Nanobody variants against the nucleoid-associated protein DWQ01_14125

The target was the nucleoid-associated protein DWQ01_14125 from a Planctomycetota bacterium, possibly a single domain of it. Its site centred on a glycine-rich loop between two strands, with neighbouring loops and helical surface alongside.

Target sequence: MAGSLGDLGGLLRQAQKMQRQVAELQEELNQRTFEGSAGGGAVTAKVSGARQILEIKIQPEVVNPEEVDLLEDLVSGAVREALRKAEESTQAEMQKVTGGMGLPGLM

Starting nanobody (VHH, 117 residues): EVQLVESGGGLVQPGGSLTLSCAASGFTFSDYPMAWYRQAPGKKRELVAYIHTTGTTGYMKSVKGRFTISRDNAKNSVYLQMNSLRAEDTAVYYCAAAESVSSEQYWGQGTLVTVSS

Numbering is sequential along each chain and follows no antibody scheme. The target's glycine loop ran from G39 to G41, and the wider site offered nonpolar V62, L70 and L74 and charged E61, E81 and K85. Every structure and effect described here came from a prediction of the interface, not from measurement. Each variant was built on, and compared with, the best design up to that point, called the reference.

1. A35R, in CDR1, ranked worse than the starting design. The alanine had rested against target G39, whereas the arginine variant could not be placed on the target with confidence. A long, charged side chain probably had no room so close to the loop's backbone.

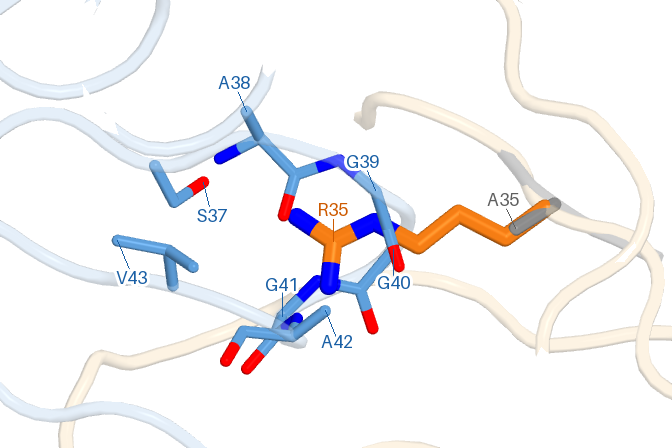
A35R laid onto the earlier design's pose near target S37 to V43, with the old side chain gray, the new one orange and target residues blue. Dashes in these pictures mark polar contacts in a single prediction; only those that persist from model to model count as bonds in the text.

2. A98Q+Q105T, both in CDR3, gave a poorer predicted binder. Binder A98 had lain against target G40, while binder Q105 had hydrogen-bonded to that glycine's backbone and touched target G41. No reliable binding arrangement emerged afterwards. Crowding at 98 or lost reach at 105 could have been responsible, but the swaps were not separated.

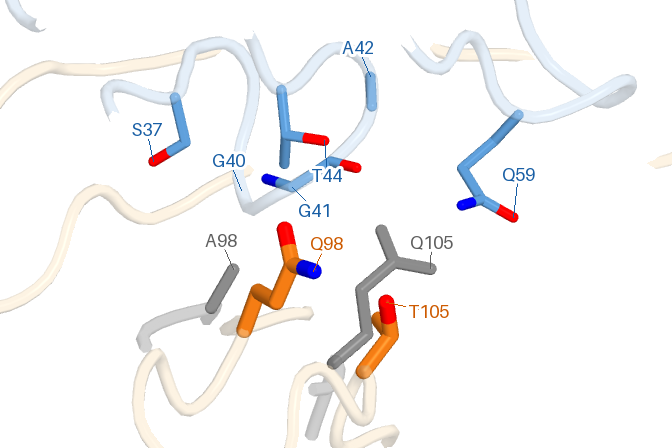
A98Q+Q105T beside target G40, G41, A42 and Q59.

3. A35L+A96N was disfavored by the calculation. The CDR1 alanine at 35 had contacted target G39, and the CDR3 alanine at 96 had just brushed target G40. With both enlarged, the nanobody's position became uncertain, which again suggested little spare room around the loop.

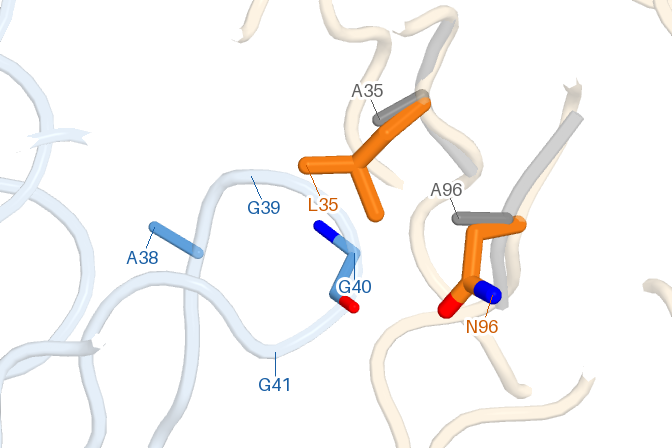
A35L+A96N laid onto the earlier design's pose, with target A38 to G41.

4. V101G, in CDR3, made predicted binding stronger and became the reference. The valine had only grazed target E35, and the glycine lay lightly along target E35, G36 and S37. Elsewhere, binder S100 gained a hydrogen bond to target E81, and binder Q105 settled against target G40. Removing the branched side chain may have let CDR3 fit the strand more closely.

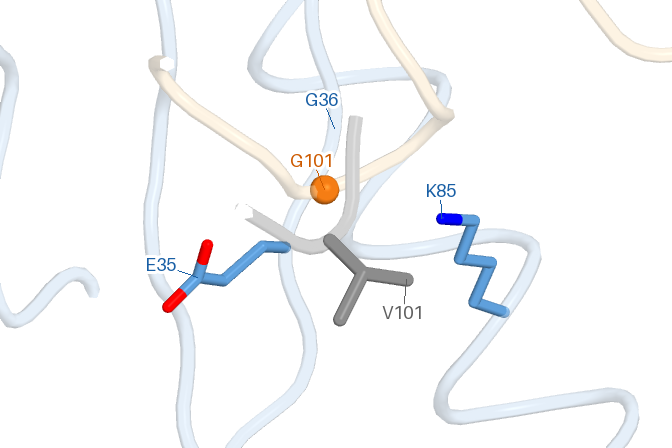
V101G near target E35, G36 and K85.

5. S103A left the ranking about the same. This CDR3 serine had made only glancing contact with target T44 and Q59, and the alanine did likewise. The hydroxyl apparently contributed little, and the reference kept its serine.

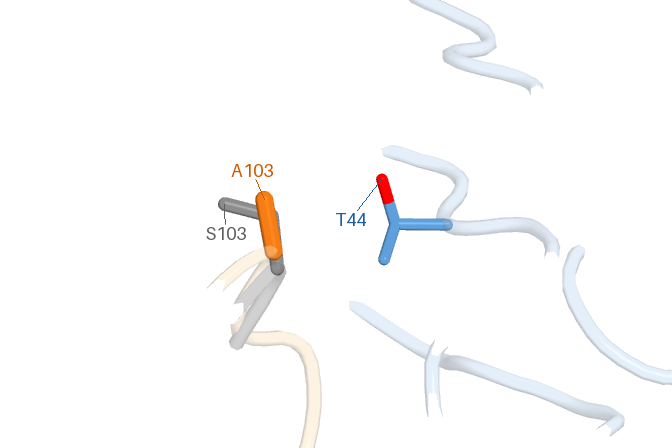
S103A next to target T44.

6. P33G, in CDR1, ranked better and was carried forward with V101G. The proline had skimmed target S37, A38, G40 and E81, while the glycine kept only the faint contact with G40. Binder M60 gained packing against target E67 as binder K61 lost it, and binder A35 and Q105 eased away from target G39 and G40, respectively. These contacts did not explain the gain, though a more flexible CDR1 backbone may have helped.

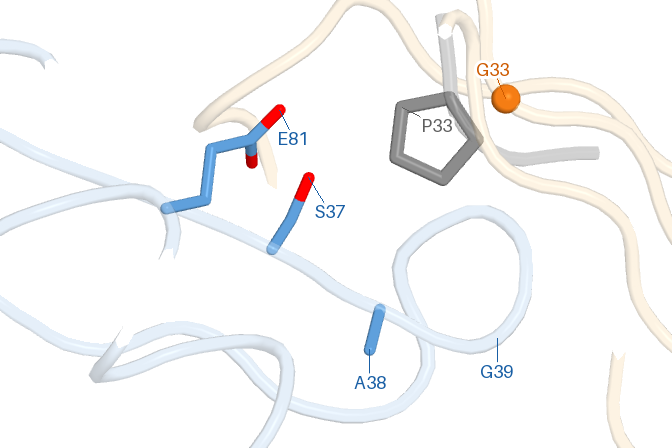
P33G with target S37, A38, G39 and E81.

7. With T54S+S100K, predicted binding was weaker. In CDR2, position 54 lost a marginal contact with target R84. In CDR3, S100 had hydrogen-bonded to target E81 and K85, whereas the lysine merely leaned on E81. Binder S103 picked up contact with target T44. The lost hydrogen bonds seemed the likelier cause, although neither swap was tested alone.

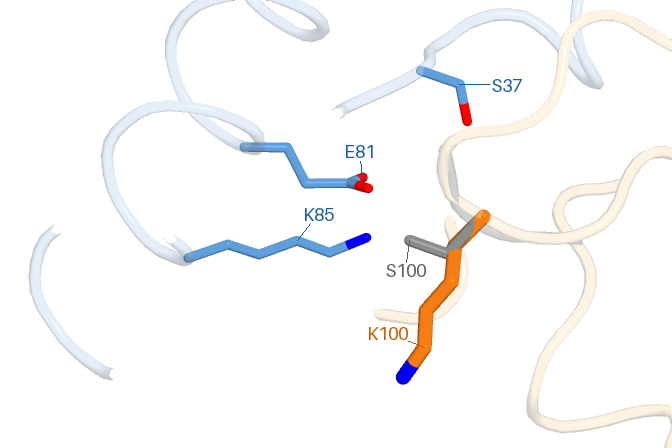
S100K facing target S37, E81 and K85.

8. Q105Y ranked far worse. The glutamine had hydrogen-bonded to the backbone of target G40 and rested on target G41. The tyrosine spread across target G40, G41 and A42 and bonded to the A42 backbone instead, while the salt bridge from binder R45 to target E61 disappeared. The rigid ring may have shifted this edge of the interface, at a cost that its wider contact could not repay.

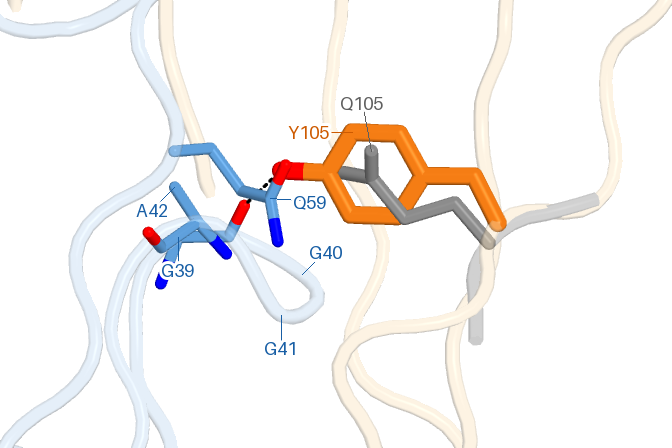
Q105Y alongside target G39 to A42 and Q59.

9. S100M was a poorer predicted binder than the reference. The methionine lay against target E81 but gave up the serine's hydrogen bonds to target E81 and K85. As a lone swap, it suggested that this charged pair was better served by a small hydroxyl, able both to donate and to accept, than by a nonpolar chain.

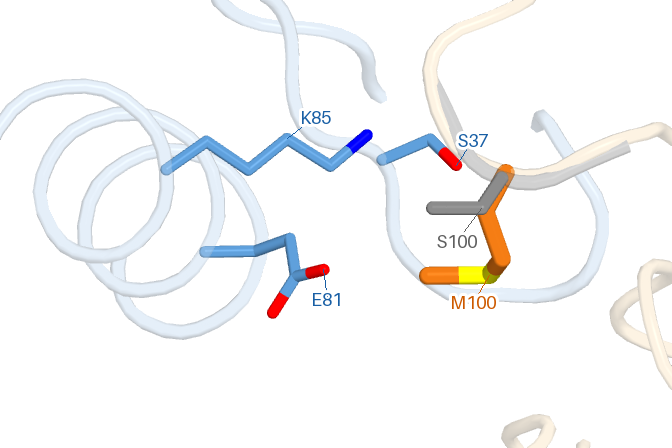
S100M with target S37, E81 and K85.

10. The calculation favored T54D+Q105R, and both swaps entered the reference. Binder D54 had no lasting target contact, where the threonine had grazed target R84. Binder R105 gave up the glutamine's bond to the target G40 backbone but stayed against G41. It also packed against and hydrogen-bonded to target Q59, and formed a salt bridge with target E61. The arginine's reach and charge offered the more plausible explanation, but its effect was not isolated.

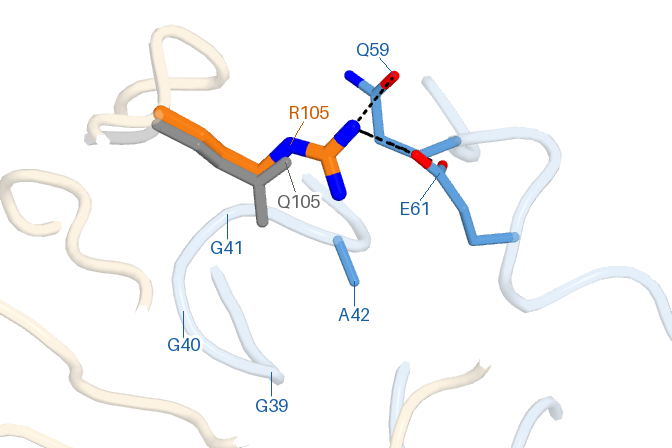
Q105R among target G39 to A42, Q59 and E61.

11. S103L weakened predicted binding. The serine had lightly touched target G41, T44 and Q59, and the leucine made fuller contact with target T44, K57 and Q59. However, binder R105 lost its hydrogen bond to target Q59. Hydrophobic bulk on this polar patch may have disturbed a more useful interaction next door.

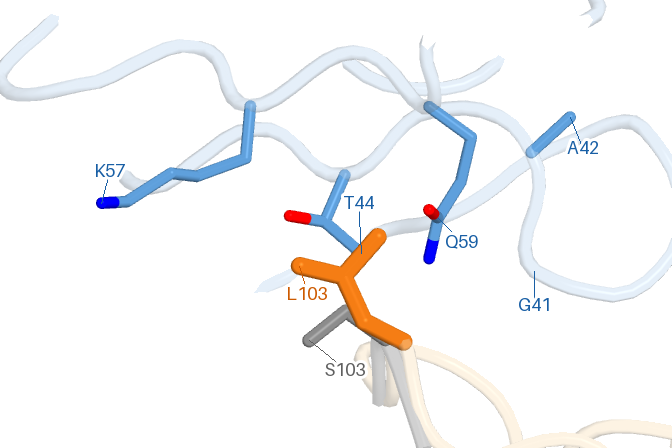
S103L near target T44, K57 and Q59.

12. G33N+Y59Q ranked below the reference. The CDR1 glycine had only brushed target G40, whereas the asparagine hydrogen-bonded to target S37, including its backbone. Binder position 59, in CDR2, stayed in faint contact with target L70. The backbone of binder G101 gained a bond to target E81, but binder R105 lost its bond to target Q59. New hydrogen bonds thus brought no net benefit, and the loss could not be assigned to either swap.

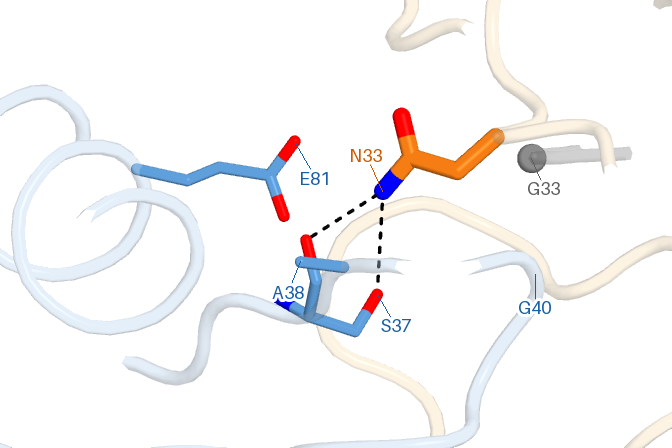
G33N beside target S37, A38, G40 and E81.

13. Y59V+S100Y was disfavored. Binder V59 grazed target L70, much as the tyrosine had. Binder Y100 lay against target G36 and K85 and kept a hydrogen bond to K85, but lacked the serine's bond to target E81 and its backbone bond to K85. The bonds from binder G101 to target S37 and from binder R105 to target Q59 also went. The large ring may have displaced CDR3, though a cost from Y59V could not be excluded.

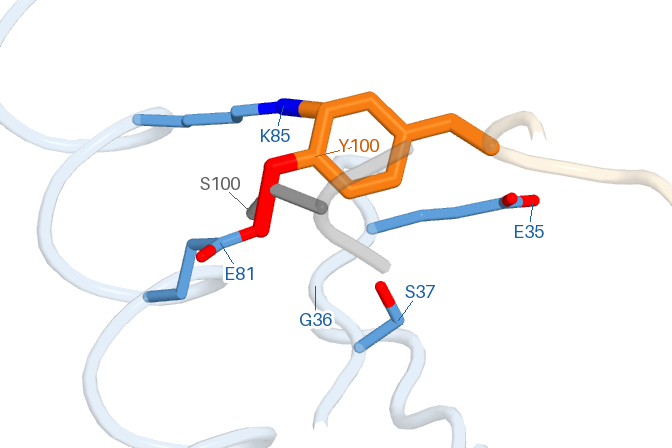
S100Y with target G36, S37, E81 and K85, the old binder laid onto the new pose.

14. E99R made no appreciable difference to predicted binding and was not kept. Glutamate and arginine alike scarcely reached target S37. Tolerance of a full charge reversal suggested that this CDR3 side chain lay outside the working interface.

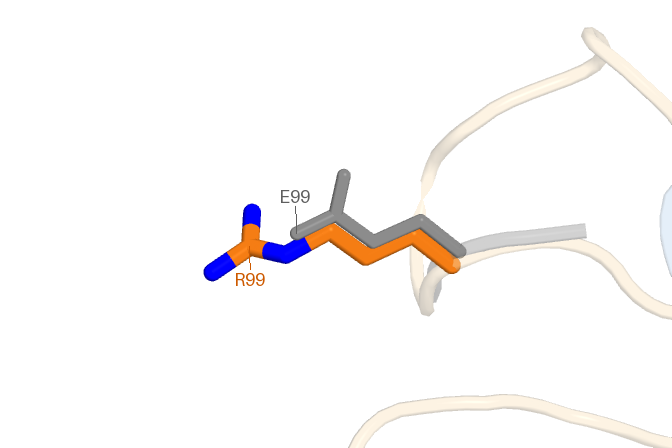
E99R, with no target residue close enough to be drawn.

15. H52E+S103P ranked about level with the reference, which stayed unchanged. In CDR2, the histidine's hydrogen bond to the backbone of target S37 gave way to a glutamate resting on target A38 and bonding to the backbone of target G39. Binder P103 kept light contact with target T44 and Q59. The pair alone could not show whether both swaps were neutral or their effects cancelled.

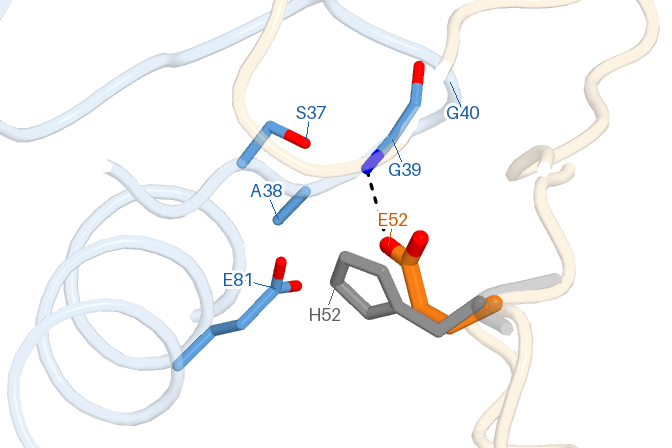
H52E from the paired swap, with target S37 to G40 and E81.

16. H52E alone was neither favored nor disfavored, so the histidine stayed. The glutamate again traded the bond to the target S37 backbone for contact with target A38 and a bond to the G39 backbone. This looked like an even exchange, and it implied that S103P had mattered little.

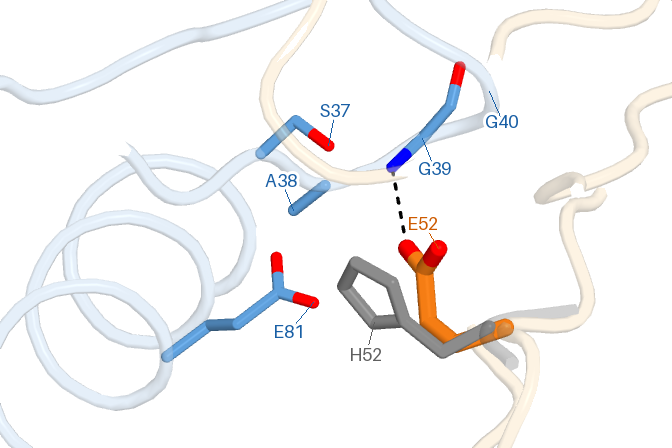
H52E as a single swap, with target S37 to G40 and E81.

17. A35L on its own was a far poorer predicted binder. The alanine had only light contact with target G39 and G40 in this reference, yet leucine left the complex without a dependable arrangement. Together with A35R, this suggested that position 35 had to be small to leave room for the target loop, whatever the polarity of the replacement.

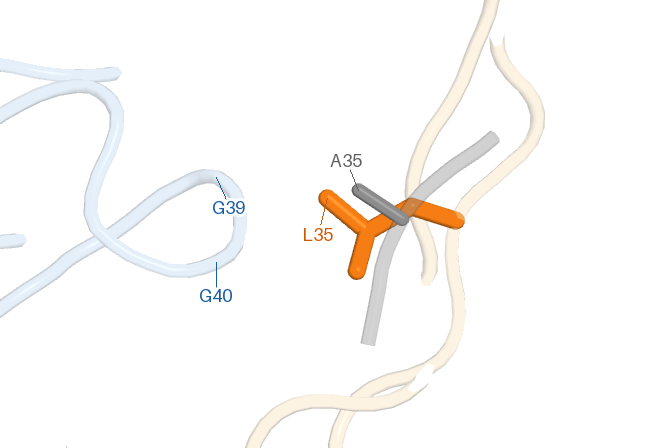
A35L next to target G39 and G40.

18. Predicted binding was weaker with G101D. The aspartate formed a salt bridge with target K85, but the glycine's backbone hydrogen bond to target S37 was lost, as was the bond from binder R105 to target Q59. Since glycine also outranked valine here, a close backbone fit probably mattered more than what either side chain could add.

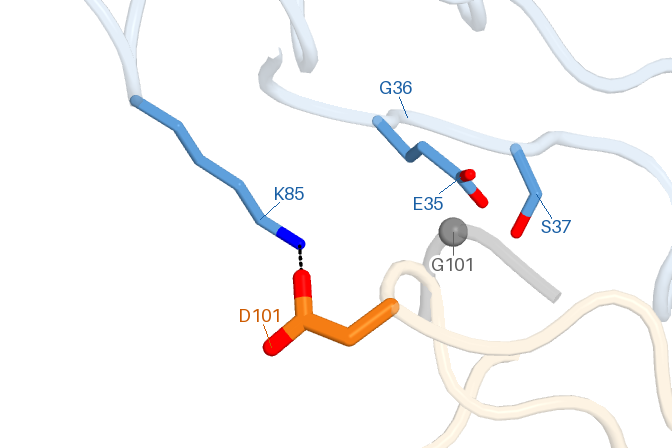
G101D near target E35, G36, S37 and K85.

19. H52D ranked better and became the reference. In place of the histidine's bond to the target S37 backbone, the aspartate sat against target A38 and hydrogen-bonded to the backbone of both G39 and G40. Exposed backbone NH groups in a glycine loop are good partners for a carboxylate. Glutamate had the same charge but no bond to G40 and no gain, so the shorter side chain probably positioned that group better.

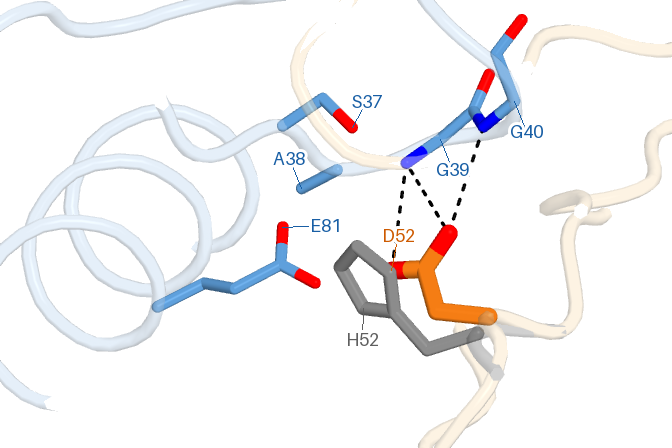
H52D with target S37, A38, G39, G40 and E81.

The best design overall was this last reference, P33G+H52D+T54D+V101G+Q105R. It ranked far better than the start, and its interface was predicted with confidence.

Final sequence: EVQLVESGGGLVQPGGSLTLSCAASGFTFSDYGMAWYRQAPGKKRELVAYIDTDGTTGYMKSVKGRFTISRDNAKNSVYLQMNSLRAEDTAVYYCAAAESGSSERYWGQGTLVTVSS

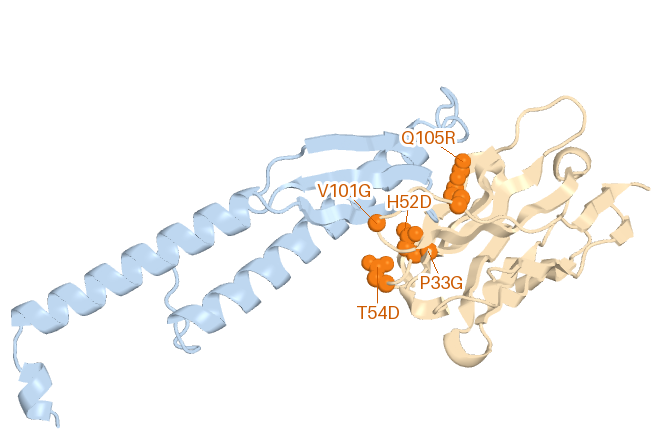
The whole final complex, with the target pale blue, the binder pale orange and the side chains that differ from the start as orange spheres.

The predictions favored a binder that left room for the target's glycine loop and hydrogen-bonded to its backbone. That meant a short carboxylate at binder position 52, alanine at 35 and glycine at 33, with binder A98 resting against target G40. In CDR3, they favored a small hydroxyl at 100 for target E81 and K85, and glycine at 101, whose backbone met target S37. A long, positive side chain at binder position 105 appeared to suit target Q59 and E61, although arginine was only introduced together with T54D.

Binder L47 and Y50 covered the nonpolar patch around target L70 and L74, binder Y37 lay against target E61, and binder K61 bonded to target E66 and E67. These binder positions were never varied, so their value was inferred from contacts alone. Binder position 99 tolerated a charge reversal, and 103, whose backbone bonded to target Q59 in the final design, had accepted alanine or proline.

The calculation disfavored bulk at binder position 35 and tyrosine at 105 most sharply. It also went against large side chains at 100, valine or aspartate at 101, and leucine at 103. Several poorer variants gained a local contact while losing the bond from binder R105 to target Q59, so the predictions favored keeping the polar contacts of CDR3 intact over adding contact at any one residue.